# Nanobody changes at the surface of HypC

The target is hydrogenase assembly protein HypC: MCLAVPMKVIEIDGNQAKVEMGGTMRTVGLDIIDPLPKVGDYVIVHAGFVINIIDEAEAQVILQDFQQMFGDDYEALI

The starting nanobody, numbered sequentially along its chain: QVQLQESGGGLVQAGGSLRLSCAASGSIDRIYSGGWYRQAPGKQREFVAISISRVTNSAGSVKGRFTISRDNAKNTVYLQMNSLEPEDTAVYYCNVEYMRGEYWGQGTQVTVSA

Computed backbone of the complex, before any changes:
């Protein structure tokens, strides 16, 4: 399952970024996003790609609902 | 099993409006996210808009013209498309995610003539 989830950009390297949520780190593609995010931005990641940039407040709302809906299994789902 | 029924596509003049609908049926409790993607001939599929929780977000190219919404009671996701341009011509795909499932629609053609 490739859920659309918010993550924070930690590092950018070419057309890839390292992103983080809840201690989990992923490398994701930037091939389909324009303009590119910056380090520190919150982004929506879907199917291994950044699809859009969101603000921190929006990211926290989504994460709260994700936790409520999926509980302790959320790390296994992302 | 879950089925998605897309509707609302078609041919429209530039400057016109269309409203796409994507109704999910079957064993669904609550939608986590509903979104729209599109693919024009010879191009990669691109993100259009997504509704996750109480947050909506759309691609910069459609911001201000397209509005995503959903009705959780009906398990339906909508895309209101205003001020359509020929560049919006594409097959539009609905994507719905819920607990333990992700589903894609079969696609609906939107054609915007000059």
């Amino acid at each position: 399952m490739c859920l659309a989830v918010p993550m924070k950009v930690i590092e950018i390297d070419g057309n890839q970024a390292k992103v983080e949520m809840g201690g989990t780190m992923r490398t994701v593609g930037l091939d389909i996003i324009d303009p590119l995010p910056k380090v520190g931005d919150y982004v929506i990641v879907h199917a291994g790609f950044v699809i859009n940039i969101i603000d921190e407040a929006e990211a926290q709302v989504i994460l709260q609902d994700f936790q409520q809906m999926f509980g302790d299994d959320y790390e296994a789902l992302i | 099993q879950v089925q998605l029924q897309e509707s609302g596509g078609g041919l429209v003049q530039a400057g016109g409006s269309l409203r796409l609908s994507c109704a999910a049926s079957g064993s669904i409790d609550r939608i986590y996210s509903g979104g729209w993607y599109r693919q024009a001939p010879g191009k990669q599929r691109e993100f259009v808009a997504i509704s996750i929780s109480r947050v909506t977000n759309s691609a910069g190219s459609v911001k201000g013209r397209f509005t995503i919404s959903r009705d959780n009671a009906k398990n339906t996701v909508y895309l209101q498309m205003n001020s359509l341009e020929p560049e919006d011509t594409a097959v539009y795909y609905c994507n719905v995610e819920y607990m333990r499932g992700e589903y894609w629609g079969q696609g609906t053609q939107v054609t915007v003539s000059a």

All structures and binding effects here are inferred by computation, and none is observed by experiment.

## CDR1 and the target's Met69

Step 1 puts proline in place of Tyr32, in the binder's CDR1. The tyrosine rests against the target's Leu3, Phe66, Met69 and Phe70 and hydrogen-bonds to the backbone of its Ala4. As far as binding the target goes, the change is predicted to be detrimental, so the starting design remains the incumbent. No reliable placement emerges for the variant. Proline probably cannot span this hydrophobic patch or replace the hydrogen bond, and it also restricts the loop's backbone.

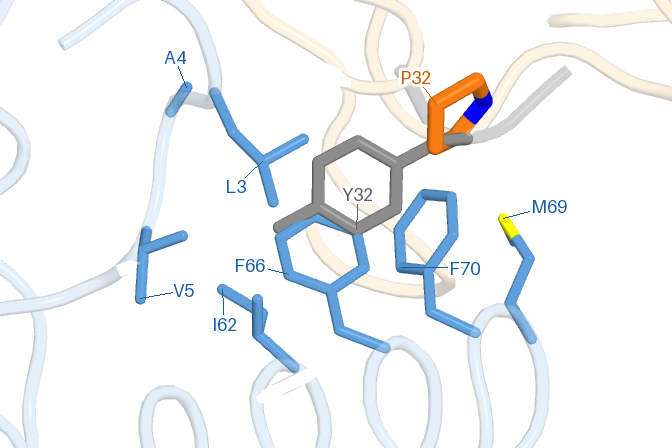
Proline in place of Tyr32 near the target's Leu3, Ala4, Phe66, Met69 and Phe70, with the old side chain gray, the new one orange and target residues blue. These views use one predicted model apiece and draw its polar contacts as dashes; a bond that most other predictions lack is treated as absent in the text.

Step 2 tries methionine in place of Arg30, a CDR1 residue lying against the target's Met69. When it is introduced, the modelled complex is about as tight as before, and the incumbent stays. Methionine meets Met69 too, suggesting that either long, flexible side chain can supply this contact.

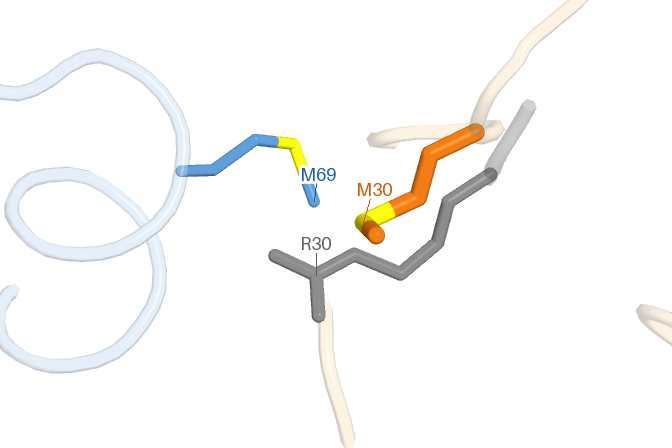
Methionine in place of Arg30, beside the target's Met69.

## CDR3 and the target's N terminus

Step 3 puts arginine in place of Gly101, which only grazes the target's Met1 from CDR3. Predicted binding shows a loss relative to the incumbent, and the change is dropped. The variant's position on the target is uncertain. So faint an original contact explains little, though the loop may need glycine's flexibility or lack room for arginine.

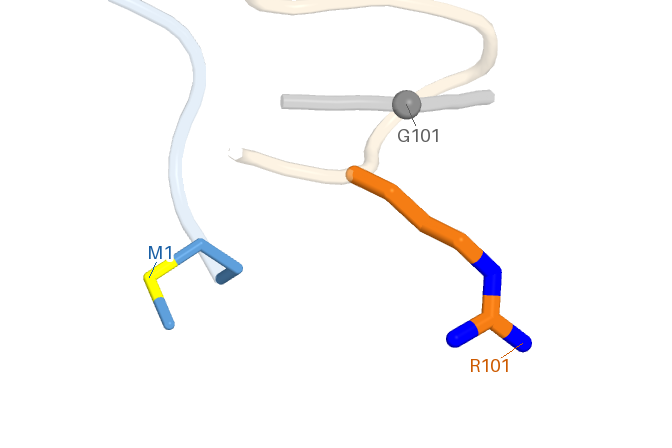
Arginine in place of Gly101, near the target's Met1.

Step 4 brings aspartate in place of Glu97, also in CDR3. The glutamate touches the target's Leu3 and hydrogen-bonds to both its Ala4 backbone and its His46. According to the prediction, the variant binds worse than the incumbent, which stands. No dependable binding geometry is found. Aspartate keeps the charge but is one carbon shorter, so reach probably matters here.

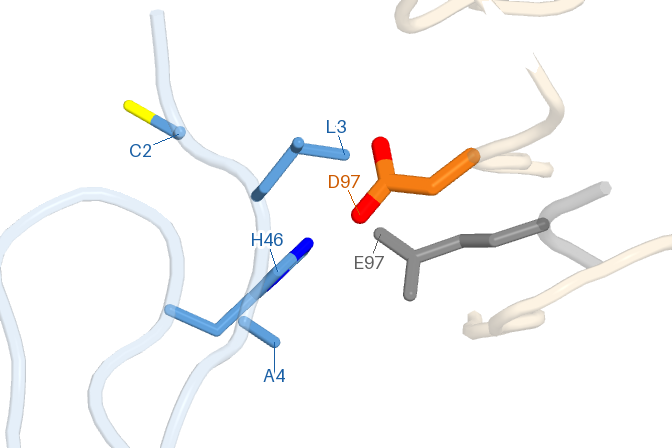
Aspartate in place of Glu97, with the target's Leu3, Ala4 and His46.

Step 5 combines glycine in place of Val55 with alanine in place of Glu97. The valine, in CDR2, sits against the target's helical Glu58, Val61 and Ile62, while the glutamate links the target's Ala4 and His46. For binding, the pair is predicted to be severely detrimental, and neither change is kept. The variant has no well-defined fit. Losing hydrophobic contact and polar anchoring together is a plausible cause, but the shares cannot be separated.

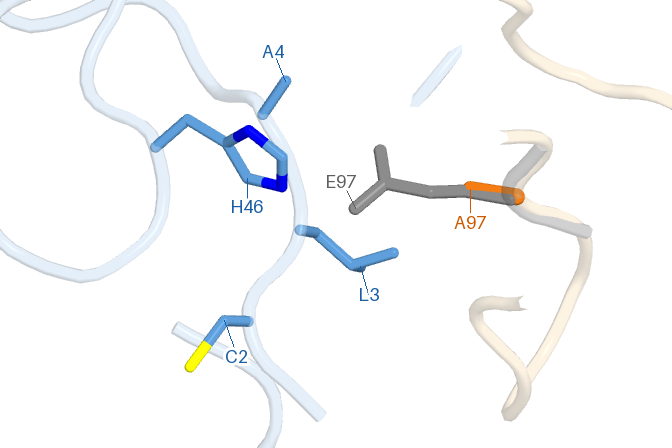
Alanine in place of Glu97, laid onto the earlier design's pose, with the target's Leu3, Ala4 and His46.

## CDR2 and CDR3 along the target's strand and helix

Step 6 puts lysine in place of Asn57. This CDR2 asparagine contacts the target's strand residues Ile44, Asn52 and Ile54, with a hydrogen bond to Asn52. With lysine introduced, the computed complex is tighter, and the variant becomes the incumbent.

Lysine still lies along the target's Asn52 and Ile54 and now forms a salt bridge with its Glu58. Elsewhere, the binder's Arg30 gains a salt bridge with the target's Asp65, the binder's Ser53 loses its hydrogen bond to that aspartate, and the binder's Ile52 reaches the target's Ala4. Lysine seems suited to the spot because its hydrocarbon stem can cover the strand while its charged tip reaches the acidic helix.

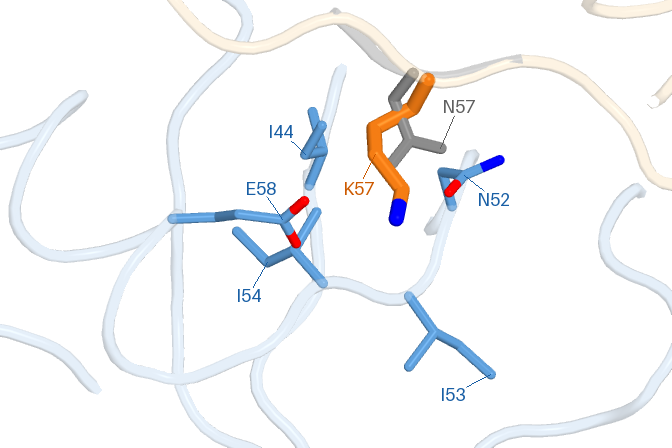
Lysine in place of Asn57, with the target's Ile44, Asn52, Ile54 and Glu58.

Step 7 tries glycine in place of Met99, a CDR3 residue now touching the target's Met69 and Phe70. The predicted result for binding is rough parity with the incumbent, which is retained. Glycine only brushes Phe70, while the binder's Arg100 picks up the target's Leu77. Either the methionine contributes little or the new contact offsets its removal.

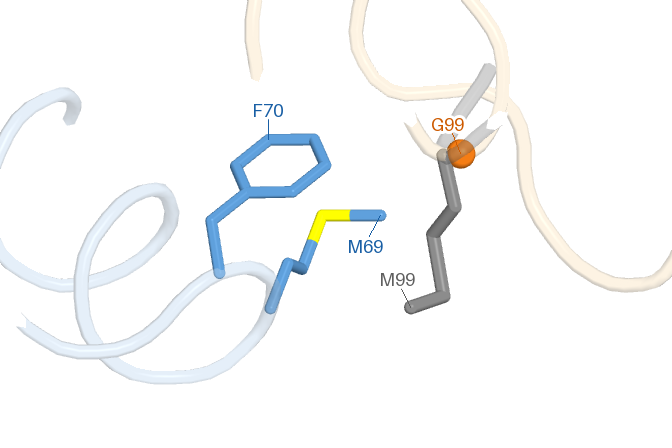
Glycine in place of Met99, near the target's Met69 and Phe70.

Step 8 pairs phenylalanine in place of Ser53 with asparagine in place of Tyr98. The serine, in CDR2, touches the target's Asp65, and the tyrosine, in CDR3, skims its Phe70. According to the prediction, this variant binds worse than the incumbent, so both changes are discarded.

The new ring meets the target's Asp65, Phe66 and Met69, while the asparagine makes no lasting contact. The binder's Arg30 gains the target's Phe70 but cedes its Asp65 salt bridge to the binder's Arg54, and the binder's Met99 reaches the target's Leu77. The binder's Tyr32 loses both its bond to the target's Ala4 and its contact with Met69. The added ring may be displacing CDR1, though neither change is tested alone.

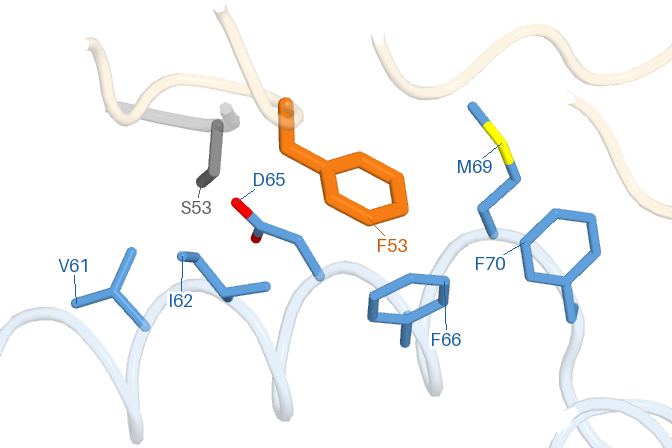
Phenylalanine in place of Ser53, with the target's Asp65, Phe66 and Met69.

## Around the target's Asp65, Phe66 and His46

Step 9 puts phenylalanine in place of Tyr32, whose contacts are still the target's Leu3, Phe66, Met69, Phe70 and Ala4 backbone. As far as predicted binding goes, the change is strongly detrimental, and the incumbent holds. The variant cannot be placed with confidence. Only a hydroxyl is removed, which suggests that a ring alone is insufficient and that the hydrogen bond to Ala4 helps to position it.

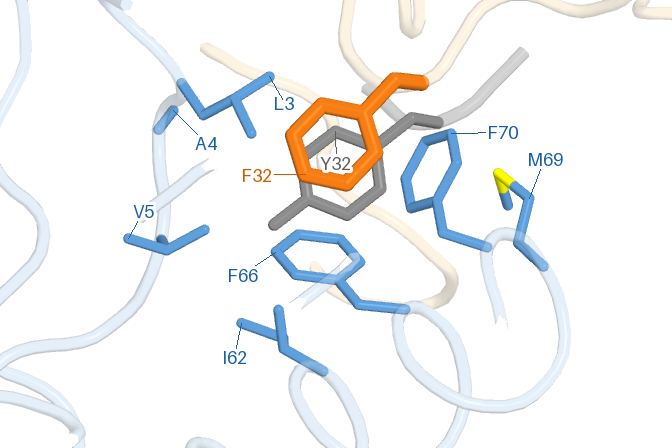
Phenylalanine in place of Tyr32, with the target's Leu3, Ala4, Phe66, Met69 and Phe70.

Step 10 brings glycine in place of Arg54, a CDR2 residue leaning on the target's Val61. When glycine is introduced, the predicted complex is tighter, making this variant the incumbent. Glycine has no persistent contact of its own. However, the binder's Tyr32 and Ser53 both gain the target's Ile62, and Ser53 recovers its hydrogen bond to the target's Asp65. A smaller, more flexible residue probably lets its neighbors settle against the helix.

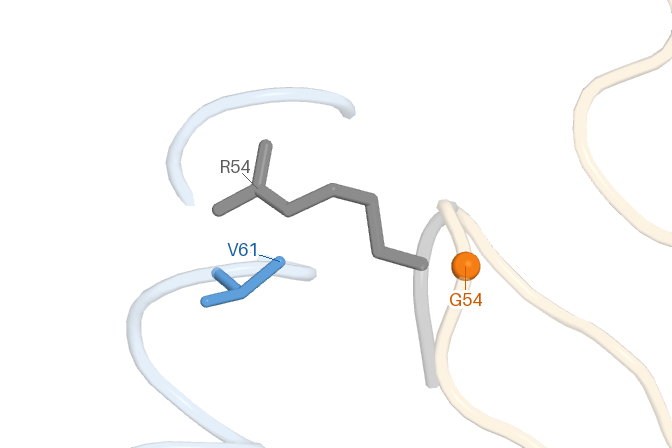
Glycine in place of Arg54, near the target's Val61.

Step 11 tries histidine in place of Arg30, which now bridges to the target's Asp65 as well as touching its Met69. Computed binding shows a loss relative to the incumbent, and arginine stays. Histidine keeps only the Met69 contact, probably because it is shorter and mostly uncharged. The tolerance for methionine in step 2 dates from a design without this salt bridge.

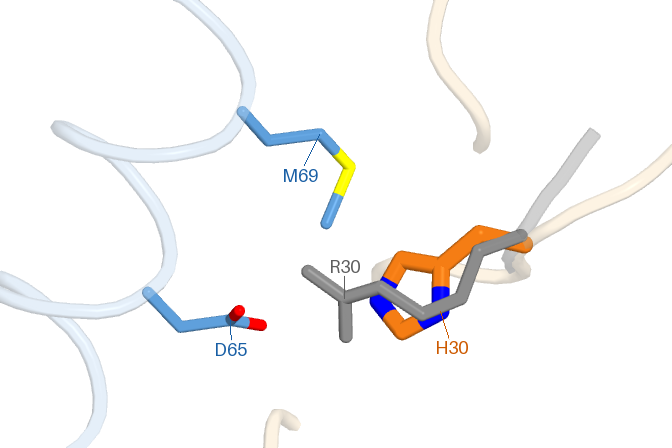
Histidine in place of Arg30, with the target's Asp65 and Met69.

Step 12 puts arginine in place of Glu102, a CDR3 residue hydrogen-bonded to the target's His46. According to the prediction, the variant binds far worse than the incumbent and is set aside.

Arginine lies against His46 but hydrogen-bonds to the target's Cys2 backbone instead. The binder's Tyr32 and Ile50 gain contacts with the target's Ala4 and Ile51, respectively, while its Tyr32, Phe47 and Val55 lose the target's Ile62, Asn52 and Val61. The histidine likely favors an acidic hydrogen-bond acceptor, and reversing the charge appears to shift the wider interface.

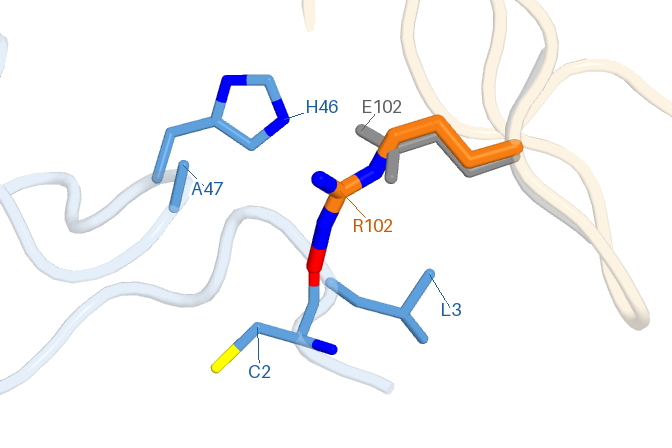
Arginine in place of Glu102, with the target's Cys2 and His46.

Step 13 takes alanine in place of Arg30, the partner of the target's Asp65 and Met69. Its effect on binding is predicted to be detrimental, leaving the incumbent unchanged. Alanine hardly reaches Met69 and cannot pair with Asp65, which again points to a need for length and charge.

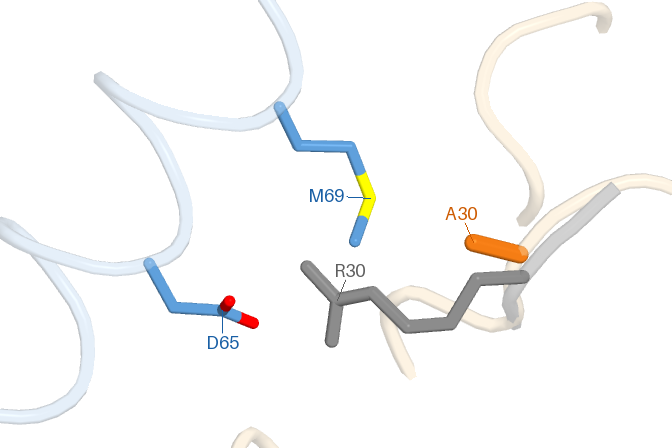
Alanine in place of Arg30, with the target's Asp65 and Met69.

Step 14 puts serine in place of Tyr32, which now touches the target's Leu3, Ile62, Phe66, Met69 and Phe70 and bonds to its Ala4 backbone. With serine introduced, the modelled complex is weaker, and tyrosine is kept. Serine holds only Met69, though the binder's Ile52 gains the target's Phe66. A hydroxyl without the ring apparently neither fills the patch nor reaches Ala4. The contacts do not explain why serine retains a defined pose when phenylalanine, in an earlier design, does not.

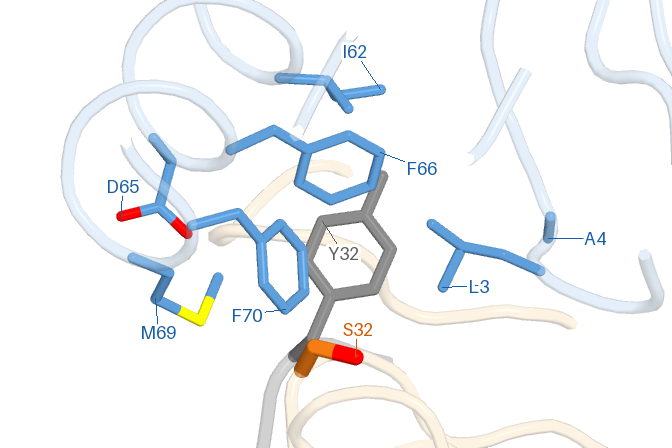
Serine in place of Tyr32, with the target's Leu3, Ala4, Ile62, Phe66, Met69 and Phe70.

Step 15 tries tyrosine in place of Arg30, still paired with the target's Asp65 and resting on its Met69. The predicted result is a loss of binding relative to the incumbent, so the change is dropped. Tyrosine touches Met69 without a salt bridge, and the binder's Ser53 loses the target's Ile62. Bulk seems no substitute for positive charge here.

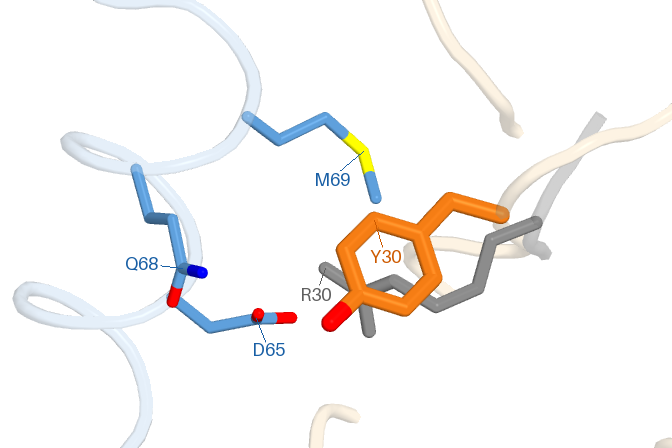
Tyrosine in place of Arg30, with the target's Asp65, Gln68 and Met69.

## The helical face from the target's Glu58 to Phe70

Step 16 puts tyrosine in place of Val55, which sits against the target's Glu58, Val61 and Ile62. According to the prediction, the variant binds far worse than the incumbent, and valine stays. No convincing arrangement of the complex emerges. A large ring probably crowds a space that suits a compact hydrophobic residue.

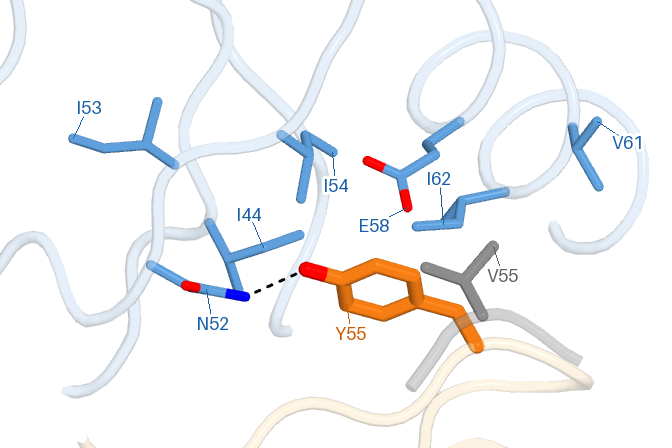
Tyrosine in place of Val55, with the target's Glu58, Val61 and Ile62.

Step 17 combines valine in place of Ile52 with methionine in place of Ser53, both in CDR2. The isoleucine touches the target's Ile44 and Ile62, while the serine touches its Ile62 and hydrogen-bonds to its Asp65. For binding, the pair is computed to be severely detrimental, and neither is carried forward. The variant's pose is unresolved. Valine may leave a hydrophobic gap, and methionine adds bulk while removing a hydroxyl, so either or both could be responsible.

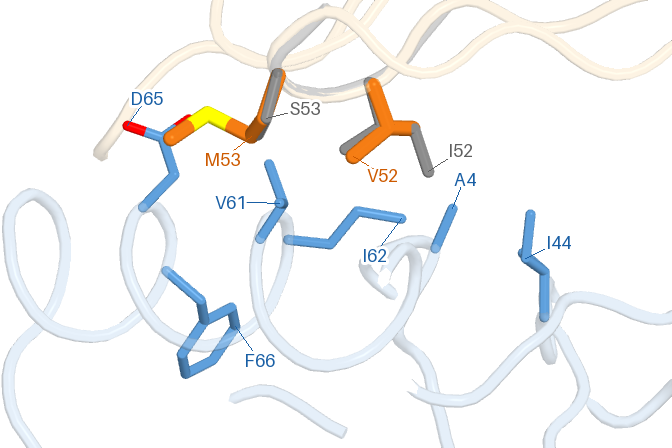
Valine in place of Ile52 and methionine in place of Ser53, laid onto the earlier design's pose, with the target's Ile44, Ile62 and Asp65.

Step 18 brings threonine in place of Tyr98 and arginine in place of Met99, both in CDR3. The tyrosine grazes the target's Phe70, and the methionine rests against it. When both changes are introduced, the predicted complex is tighter, and this variant becomes the incumbent.

Threonine lightly touches the target's Met69 and Phe70, while arginine lies along Met69 and hydrogen-bonds to its backbone. The binder's Ile52 and Val55 lose the target's Ile44 and Val61, respectively. Arginine can donate to an exposed carbonyl near a helix end, which is a plausible source of the gain, but the credit belongs to the pair.

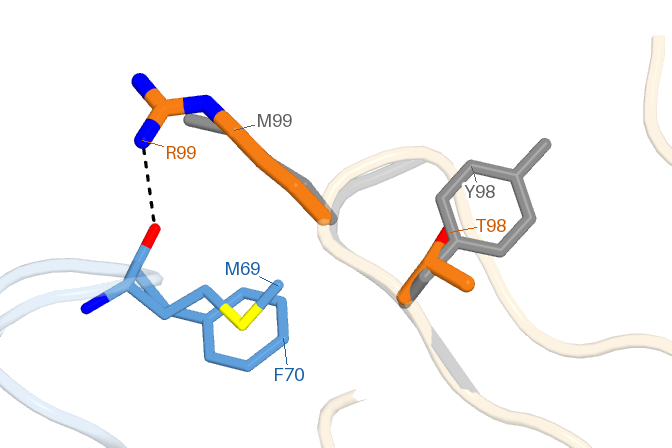
Threonine in place of Tyr98 and arginine in place of Met99, with the target's Met69 and Phe70.

Step 19 pairs asparagine in place of Lys57 with glycine in place of Thr98. The lysine contacts the target's Asn52 and Ile54 and bridges to its Glu58, while the threonine skims its Met69 and Phe70. Predicted binding shows a large loss relative to the incumbent, so neither change is kept.

Asparagine hydrogen-bonds to the target's Asn52 but has neither the Ile54 contact nor the salt bridge. Glycine makes the same faint contacts as threonine, and the binder's Ile52 and Val55 regain the target's Ile44 and Val61. The missing salt bridge fits the lesson of step 6, though glycine may also loosen CDR3.

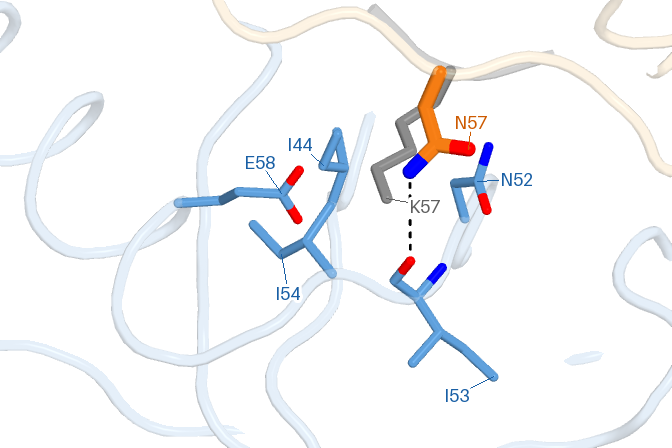
Asparagine in place of Lys57, with the target's Asn52, Ile54 and Glu58.

## The whole interface

The best design overall comes from step 18 and carries Gly54, Lys57, Thr98 and Arg99. It is predicted to bind far better than the starting nanobody, with moderate confidence in the modelled interface.

Its sequence is: QVQLQESGGGLVQAGGSLRLSCAASGSIDRIYSGGWYRQAPGKQREFVAISISGVTKSAGSVKGRFTISRDNAKNTVYLQMNSLEPEDTAVYYCNVETRRGEYWGQGTQVTVSA

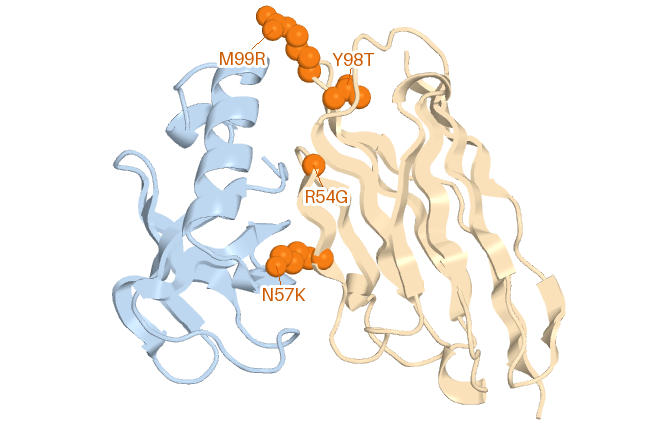
The whole final complex, with the target pale blue, the binder pale orange and side chains that differ from the start as orange spheres.

On this target, the predictions favor a hydrophobic center held by well-placed polar groups. The binder's position 32 needs tyrosine, with a ring for the target's Ile62, Phe66, Met69 and Phe70 and a hydroxyl for its Ala4 backbone. Glutamates at the binder's positions 97 and 102 suit the target's His46, which the framework residues Tyr37 and Trp104 also touch. Long, positively charged side chains suit the acidic helix, with the binder's Lys57 meeting the target's Glu58 and its Arg30 meeting Asp65.

In CDR2, the predictions favor a close fit, with Ile52 and Val55 against the target's Ile62, a small hydrogen-bonding Ser53, and glycine at position 54. In CDR3, they favor Thr98 and Arg99 together beside the target's Met69. They disfavor replacing the binder's Tyr32, shortening Glu97, reversing the charge of Glu102, or giving up either salt bridge. Bulky residues at binder positions 55 and 101 are also disfavored, and probably at 53, although that position is only changed alongside another.